A nanobody against a DUF86 domain-containing protein

How does a loop grip the side of a helical protein? The site on this target, a DUF86 domain-containing protein from Actinomycetaceae, mixes alanines and leucines with polar and acidic residues. A binder has to cover the nonpolar surface without stranding polar groups away from water.

The target sequence is: MAPPTDPRIVAEALNELADTVAYIVSHGRDTFLARSAESELLYLASCQVVIRLHAMIEDLPKELTISWSDLPLGQVRGMRNRLAHGYLDIDEQMLWKTLANDTLPLITAILARIEE

The starting nanobody is: QVQLVESGGGSVQAGGSLRLSCAASGQTSRVKQYGWFRQAPGKEREGVAALYTRSGSTYYADSVKGRFTVSLDNAKNTVYLQMNSLKPEDTALYYCAASFLDISIYYKDYLYSYWGQGTQVTVSA

Predicted starting complex, target first:
Amino acid sequence: MAPPTDPRIVAEALNELADTVAYIVSHGRDTFLARSAESELLYLASCQVVIRLHAMIEDLPKELTISWSDLPLGQVRGMRNRLAHGYLDIDEQMLWKTLANDTLPLITAILARIEE
Amino acid sequence: QVQLVESGGGSVQAGGSLRLSCAASGQTSRVKQYGWFRQAPGKEREGVAALYTRSGSTYYADSVKGRFTVSLDNAKNTVYLQMNSLKPEDTALYYCAASFLDISIYYKDYLYSYWGQGTQVTVSA
């Protein structure tokens, strides 16, 4: 049986992930969508953000997260599942919107819930 | 849970000064940033200033740079906003906010989980 992850360890990882999200977003939509070598690296980093975010949420105790039905945790799982298939890409405009509009608010909400 | 209580609002003539206080209680050791926001009637709420507790770094909106100063007294868990050279356009309800998120790239209200009830500042011509 895997030991449960201390929620405070997850909170620190979420803060580090937020730095990565903020860095990606700081490049702007036009750079992200430019289909350049830099855009491709930003896209791959964004995929890793989704994968890591899902893993961090799954590391939290289920008795804690089961009450978070108002948070879009199913959407994170759905995007991670698409990436896990390897042949189904997430549209770059959708990924940009997720990181630029949804990811930091979600991390913020999770951090507050962990401390409750 | 972090509780925030603002005080120090009031009426002042243009060119005057006010100091707002925000007393924080609860899990204050986990707060990574404090922010001041304001909302004038009929306008969207806007960020005014932020203070990052780890680095001590501060941020100010262009409209208040050089006039407003944010500071933190760790011993009292109280955040201050010193507002000098006040203008009628500074008239607004001012809110203190706190977040466990430690980023500094942009200052949006959705990055803050805890909010006070606000304190009114009115600047007359």
């Amino acid at each position: 049986m895997a030991p449960p992850t201390d929620p405070r360890i997850v909170a620190e990882a979420l803060n580090e992930l937020a730095d990565t999200v903020a860095y990606i977003v700081s490049h702007g939509r036009d750079t992200f969508l430019a289909r350049s070598a830099e855009s491709e690296l930003l896209y791959l980093a964004s995929c890793q953000v989704v994968i890591r975010l899902h893993a961090m949420i799954e590391d939290l105790p289920k008795e804690l997260t089961i009450s978070w039905s108002d948070l879009p945790l199913g959407q994170v799982r759905g995007m991670r599942n698409r990436l896990a298939h390897g042949y189904l890409d997430i549209d770059e405009q959708m990924l940009w919107k997720t990181l630029a509009n949804d990811t930091l608010p979600l991390i913020t909400a999770i951090l507050a819930r962990i401390e409750e | 849970q972090v509780q925030l209580v603002e005080s120090g609002g009031g009426s002042v003539q243009a060119g005057g000064s006010l100091r707002l206080s925000c007393a924080a209680s609860g899990q204050t050791s986990r707060v990574k940033q404090y922010g001041w926001f304001r909302q004038a009637p009929g306008k969207e709420r806007e960020g005014v200033a932020a203070l990052y507790t780890r680095s001590g770094s501060t941020y100010y909106a262009d409209s208040v740079k050089g006039r407003f100063t944010v500071s933190l007294d760790n011993a009292k868990n109280t955040v201050y906003l010193q507002m000098n050279s006040l203008k009628p356009e500074d008239t607004a309800l001012y809110y203190c906010a706190a977040s466990f998120l430690d980023i500094s790239i942009y200052y949006k209200d959705y990055l803050y989980s805890y909010w006070g009830q606000g304190t009114q500042v009115t600047v007359s011509a």

Nothing here is measured in a lab: structures and outcomes alike are computed predictions. Residues are numbered sequentially along each chain, not by an antibody scheme. Each candidate makes a swap in the incumbent, the best design so far. All swaps fall in the binder's CDR3 loop, which supplies most of the starting interface.

Binder S113 sits at the edge of the interface, just brushing target T108 and A112. What is the predicted effect of S113->A on binding? Positive, and this candidate becomes the incumbent. Alanine touches the same residues just as lightly, but binder Y110 gains a backbone hydrogen bond to target T108. Removing the hydroxyl may let this stretch of loop settle against the helix.

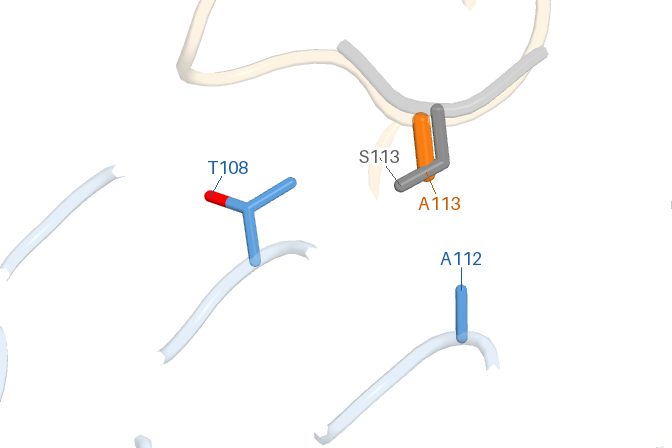
S113->A beside target T108 and A112, with the old side chain gray, the new one orange and target residues blue. Each close-up shows one of several predicted models, with close polar atoms joined by dashes; the text goes by what most predictions agree on, which may be fewer bonds.

Binder L101 rests against target T108 and L111. If L101->G is made, is the predicted binder stronger or weaker? Much weaker, so leucine stays. No reliable bound arrangement emerges, which leaves no new contacts to inspect. Glycine removes the nonpolar side chain and loosens the backbone, and either could account for the loss.

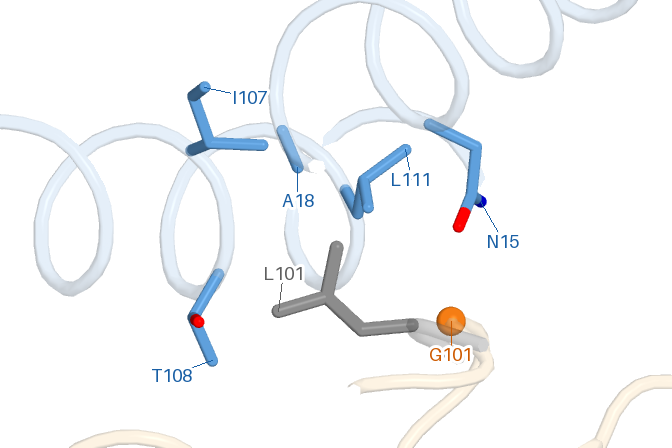
L101->G laid onto the earlier design's pose, with target N15, A18, I107, T108 and L111.

Binder I103 lies across target A18, D19 and L104. Does I103->L compromise predicted binding relative to the incumbent? Yes, severely, and the candidate cannot be placed on the target with confidence. Leucine has the same atoms as isoleucine but branches farther from the backbone, so shape probably matters here as well as oiliness.

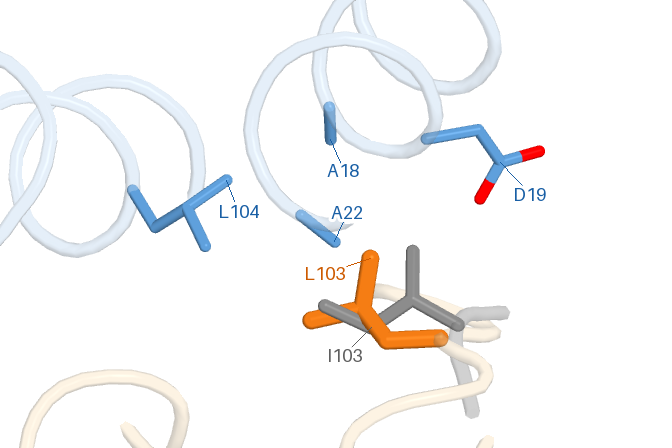
I103->L with target A18, D19, A22 and L104.

Binder D102 makes a backbone hydrogen bond to target N15. If the incumbent acquires D102->S, which way is binding expected to move? Sharply downward, with no dependable model of the complex. Serine could make the same backbone bond, so that contact does not explain the result. Perhaps the aspartate side chain helps hold the loop in shape.

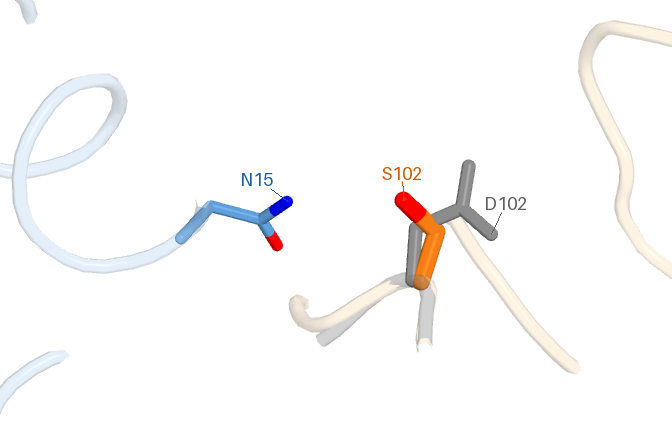
D102->S next to target N15.

Binder Y110 leans on target L104 and P105 and has its backbone hydrogen bond to target T108. Suppose Y110->F is introduced: what happens to predicted binding? It decreases greatly, and the binder's position becomes uncertain. Only the hydroxyl is removed, which suggests that this group matters, although the contacts identify no target partner for it.

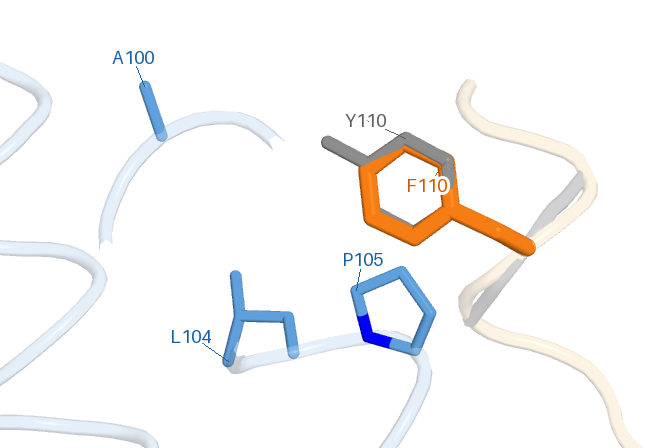
Y110->F superimposed on the earlier design's pose, with target A100, L104 and P105.

Binder F100 covers target L111, A112 and E115 and makes a backbone hydrogen bond to target N15. What effect does F100->V have on modelled binding? A strongly negative one, and no convincing complex forms. Valine is short and branches right beside the backbone, so it may fail to reach target L111 or may disturb the hydrogen bond.

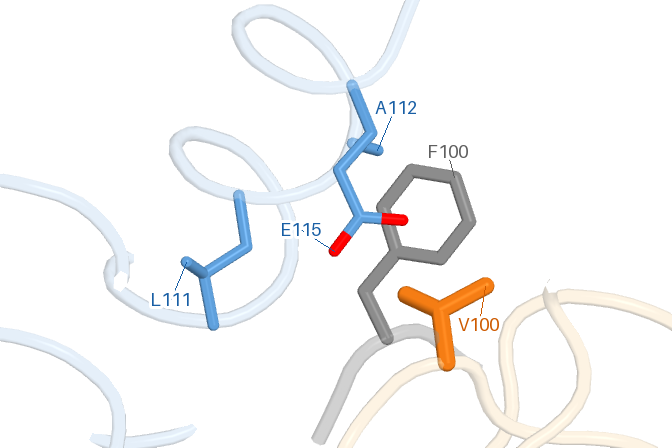
F100->V with target L111, A112 and E115.

Binder L101 still meets target T108 and L111. Would L101->Y give a stronger or weaker binder in the prediction? A far weaker one, whose placement is unresolved. A rigid ring with a polar tip is probably a poor match for the space that leucine occupies.

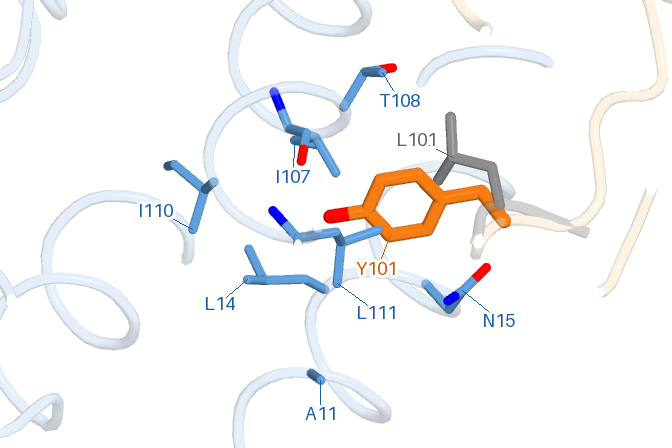
L101->Y laid onto the earlier design's pose, among target residues including N15, I107, T108 and L111.

The ring of binder Y110 lies against target L104 and P105. Does Y110->R compromise modelled binding? Yes, heavily, leaving no trustworthy bound structure. Arginine is long, but it is flexible and charged, and it likely cannot replace a flat ring on this nonpolar patch.

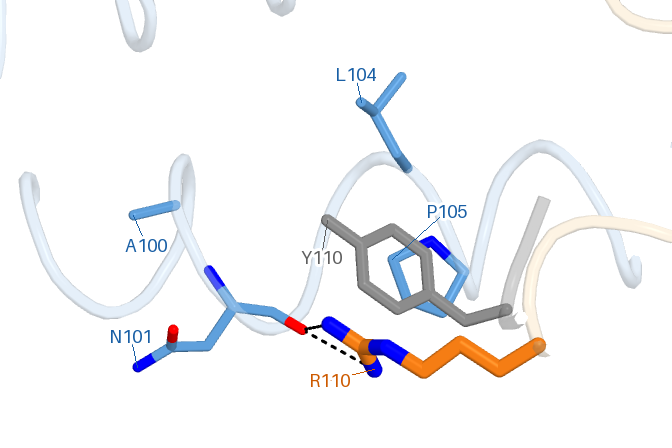
Y110->R with target A100, N101, L104 and P105.

Binder I105 sits against target A22. With I105->L in the incumbent, in which direction does predicted binding move? Steeply downward, and the binder finds no assured position. The contact looks too modest to explain so large a loss. Isoleucine's branch near the backbone may support the loop's conformation as well as fitting against the alanine.

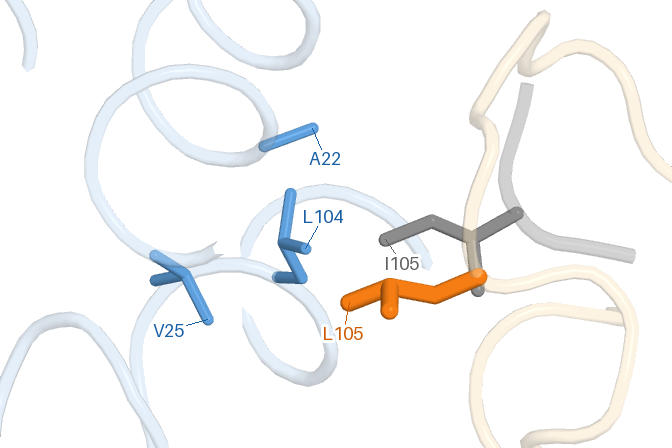
I105->L near target A22, V25 and L104.

Binder F100 still spans target L111, A112 and E115. What happens to computed binding when F100->L is introduced? It increases, and the new incumbent carries S113->A + F100->L. Leucine keeps the backbone hydrogen bond to target N15 and the packing against target L111. It gives up target A112 and E115, and binder Q27, in CDR1, also stops packing against target E115.

Touching less of the target can therefore accompany a better prediction. A plausible reading is that leucine reaches the useful nonpolar partner without pressing a ring against the acidic residue beyond it.

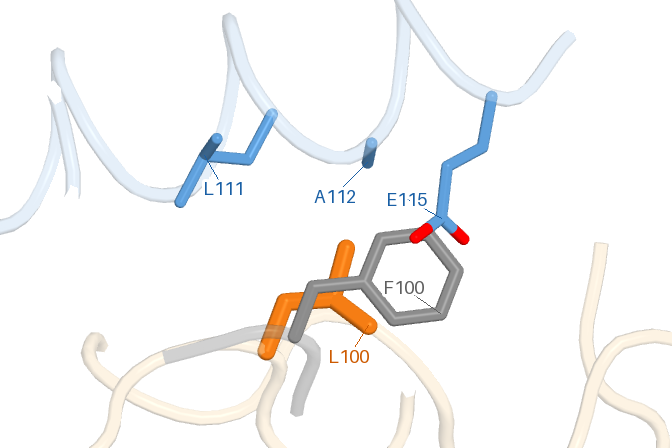
F100->L with target L111, A112 and E115.

In this incumbent, binder Y110 retains its contacts with target L104, P105 and T108. What is the expected effect of Y110->D on binding? Negative, by a wide margin, with no credible docking to examine. Aspartate would offer a short, charged side chain to a leucine and a proline, probably losing packing while paying to shed water.

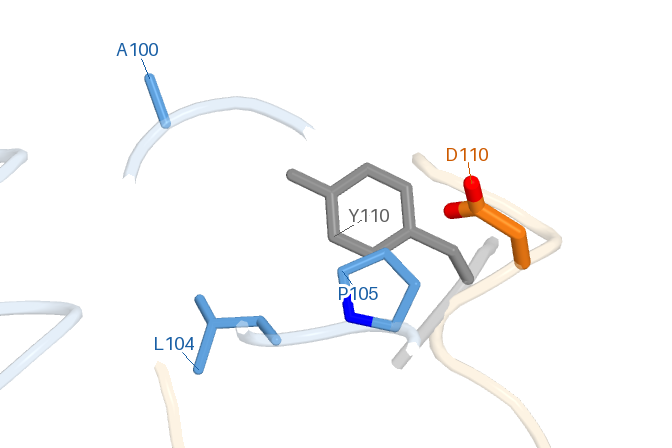
Y110->D with target A100, L104 and P105.

The binder's own L111 presses on target L104. Does L111->I make for a stronger or weaker predicted binder? Stronger, so the incumbent becomes S113->A + F100->L + L111->I. The isoleucine leaves target L104 and only grazes target T108, while binder L101 gains packing against target A18. The benefit thus seems indirect: the changed branching may seat another part of the loop more snugly.

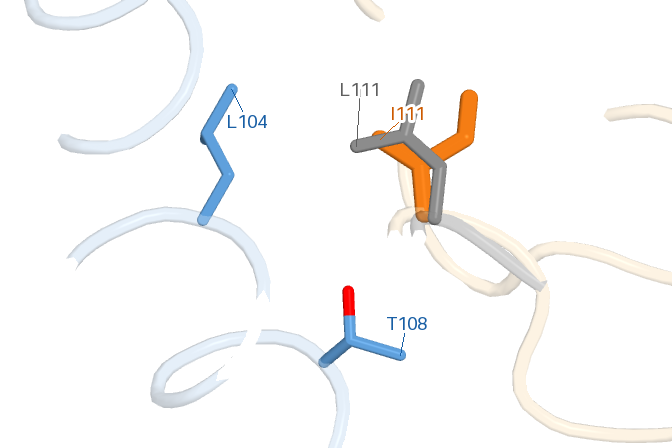
Binder L111->I with target L104 and T108.

Binder I103 now contacts target A18, D19, A22 and L104. Does I103->V compromise predicted binding? Yes, it does, and isoleucine is kept. Valine holds on to target A18 alone. It preserves the branch near the backbone but is a carbon shorter, and apparently lacks the reach to bridge the patch.

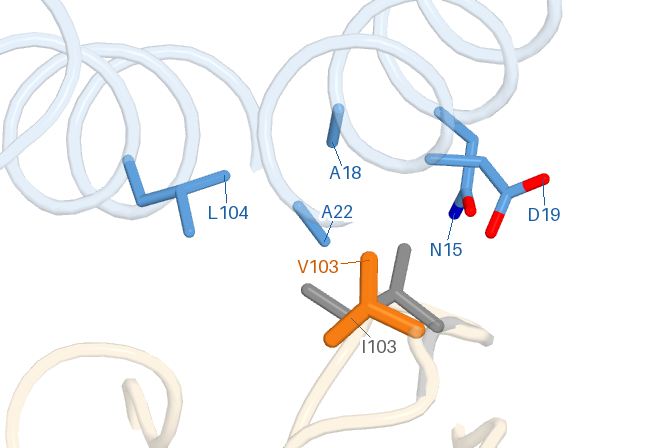
I103->V with target N15, A18, D19, A22 and L104.

Binder L100 touches target L111 and has a backbone hydrogen bond to target N15. If the incumbent takes on L100->Y, where does modelled binding go? Far downward. Tyrosine keeps both contacts and adds target A112 and E115. Binder K32 gains a salt bridge to target E12, but binder R30 comes up against target R8, a like charge.

Along CDR3, packing is lost between binder L101 and target A18, binder I103 and target D19, and binder I105 and target A22. The larger, hydroxyl-bearing ring may tilt the binder, trading a good central fit for mixed contacts at the edge.

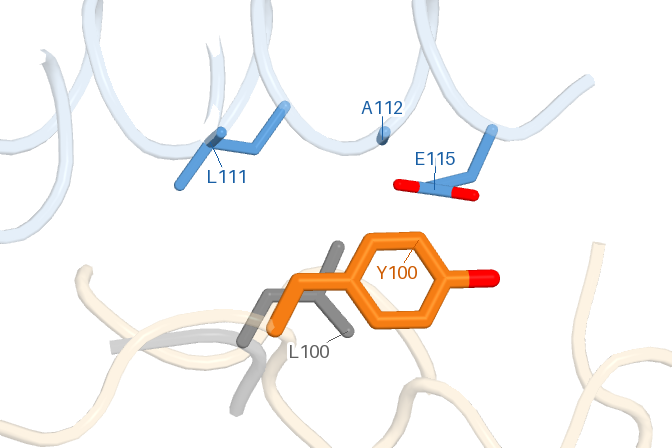
L100->Y with target L111, A112 and E115.

Binder L100 thus remains in contact with target N15 and L111. Suppose L100->G is made: what becomes of predicted binding? It falls greatly, and the complex has no well-defined arrangement. Glycine could still offer the backbone bond, so the likely costs are lost packing on target L111 and a floppier loop.

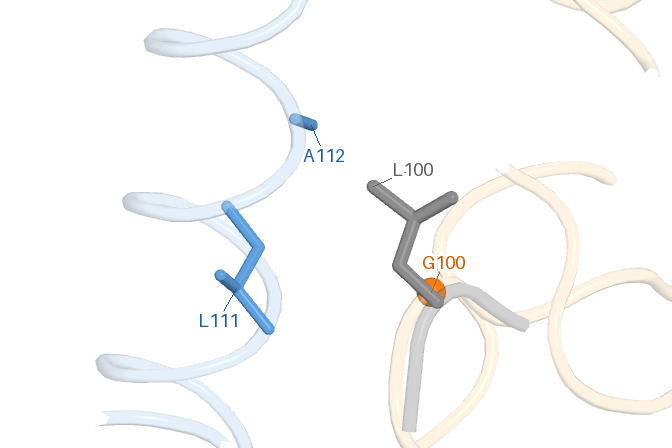
L100->G with target L111 and A112.

Binder A113 makes only glancing contact with target T108 and A112. What is the effect of A113->Y on computed binding? Strongly negative. Tyrosine does pack against target T108, A109 and A112, but binder Y110 loses its backbone hydrogen bond to target T108, and binder L101 loses its packing against target N15. The ring probably acts as a wedge, making contacts of its own while lifting its neighbors away.

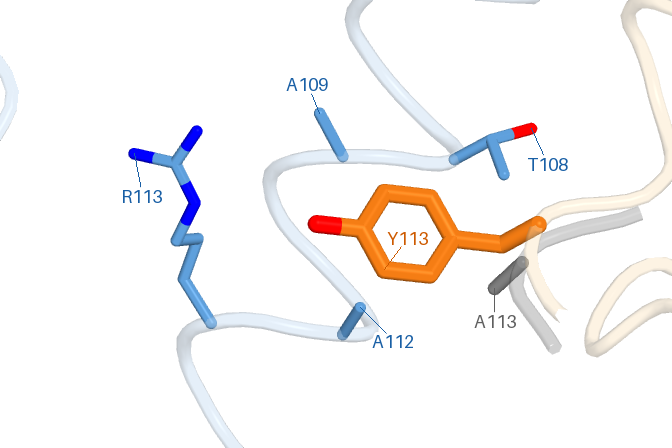
Binder A113->Y with target T108, A109, A112 and R113.

Binder S104 skims target D19 and A22. With S104->M, is the binder expected to be stronger or weaker? Weaker, so serine stays. Methionine finds no lasting contact with the target. The contacts say little about the cause, though a long nonpolar side chain left in water may suit the loop less than a small polar one.

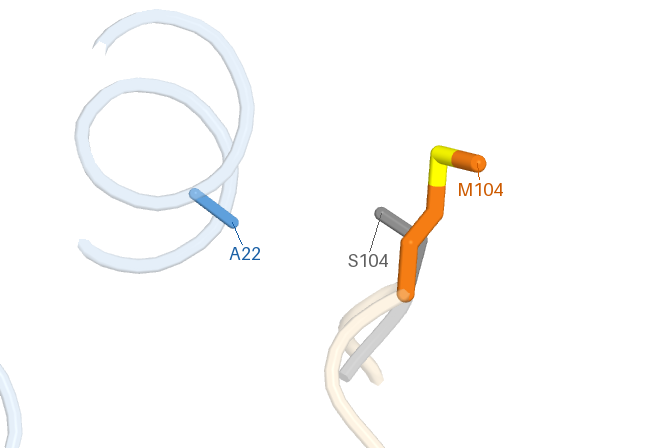
Binder S104->M near target A22.

Binder L101 now nestles against target N15, A18 and L111. Does L101->M compromise predicted binding relative to the incumbent? Yes, and leucine is retained. Methionine keeps target A18 and L111 and extends to target L104, I107 and T108, but it no longer packs against target N15. Binder R30 also approaches the like-charged target R8. That repulsion, the lost contact or the cost of ordering a flexible side chain could outweigh the wider reach.

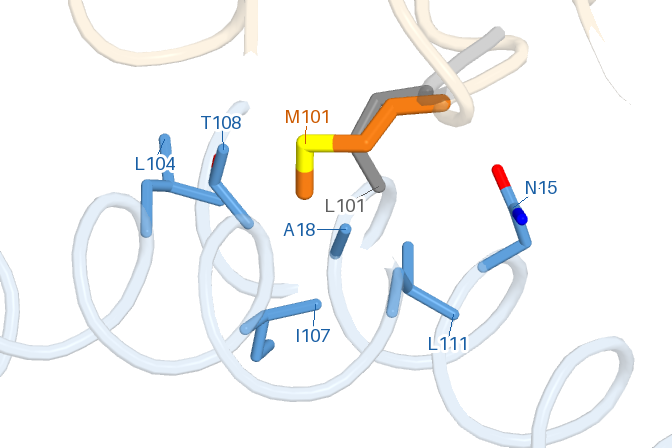
L101->M with target N15, A18, L104, I107, T108 and L111.

The best design overall carries S113->A + F100->L + L111->I. It is predicted to bind far better than the starting nanobody, and its interface is modelled with confidence.

Its sequence is: QVQLVESGGGSVQAGGSLRLSCAASGQTSRVKQYGWFRQAPGKEREGVAALYTRSGSTYYADSVKGRFTVSLDNAKNTVYLQMNSLKPEDTALYYCAASLLDISIYYKDYIYAYWGQGTQVTVSA

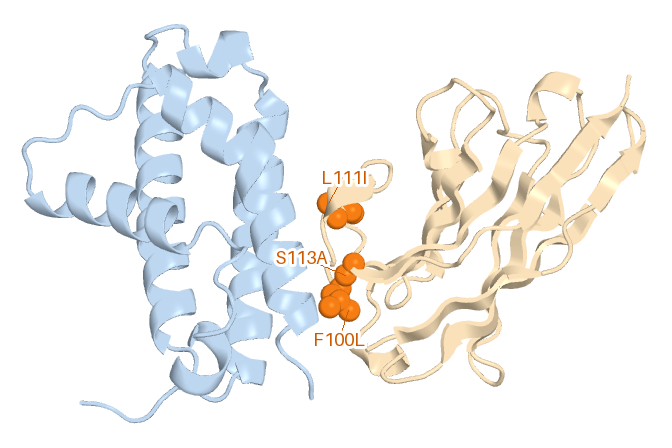
The whole final complex, with the target pale blue, the binder pale orange and the side chains that differ from the start as orange spheres.

For this target, the predictions favor a CDR3 that lays closely fitted nonpolar side chains across the helices. Leucines at binder positions 100 and 101 cover target L111, with the latter also meeting target N15 and A18. Isoleucine at binder 103 bridges target A18, D19, A22 and L104, isoleucine at binder 105 meets target A22, and tyrosine at binder 110 covers target L104 and P105. Backbone hydrogen bonds tie binder L100 and D102 to target N15, and binder Y110 to target T108. Outside CDR3, binder Q1, Q27 and R30 add hydrogen bonds near the end of the target chain, though no swap tests their worth.

Around this core, the predictions prefer aspartate at binder 102, serine at 104, isoleucine at 111 and alanine at 113, probably for how they shape and seat the loop. They disfavor glycine or tyrosine at binder 100 and 101, valine at 100 and 103, leucine at 103 and 105, methionine at 101 and 104, phenylalanine or a charged residue at 110, and a bulky ring at 113. Added contact is no gain in these models when it comes at the expense of the central packing or the backbone hydrogen bonds.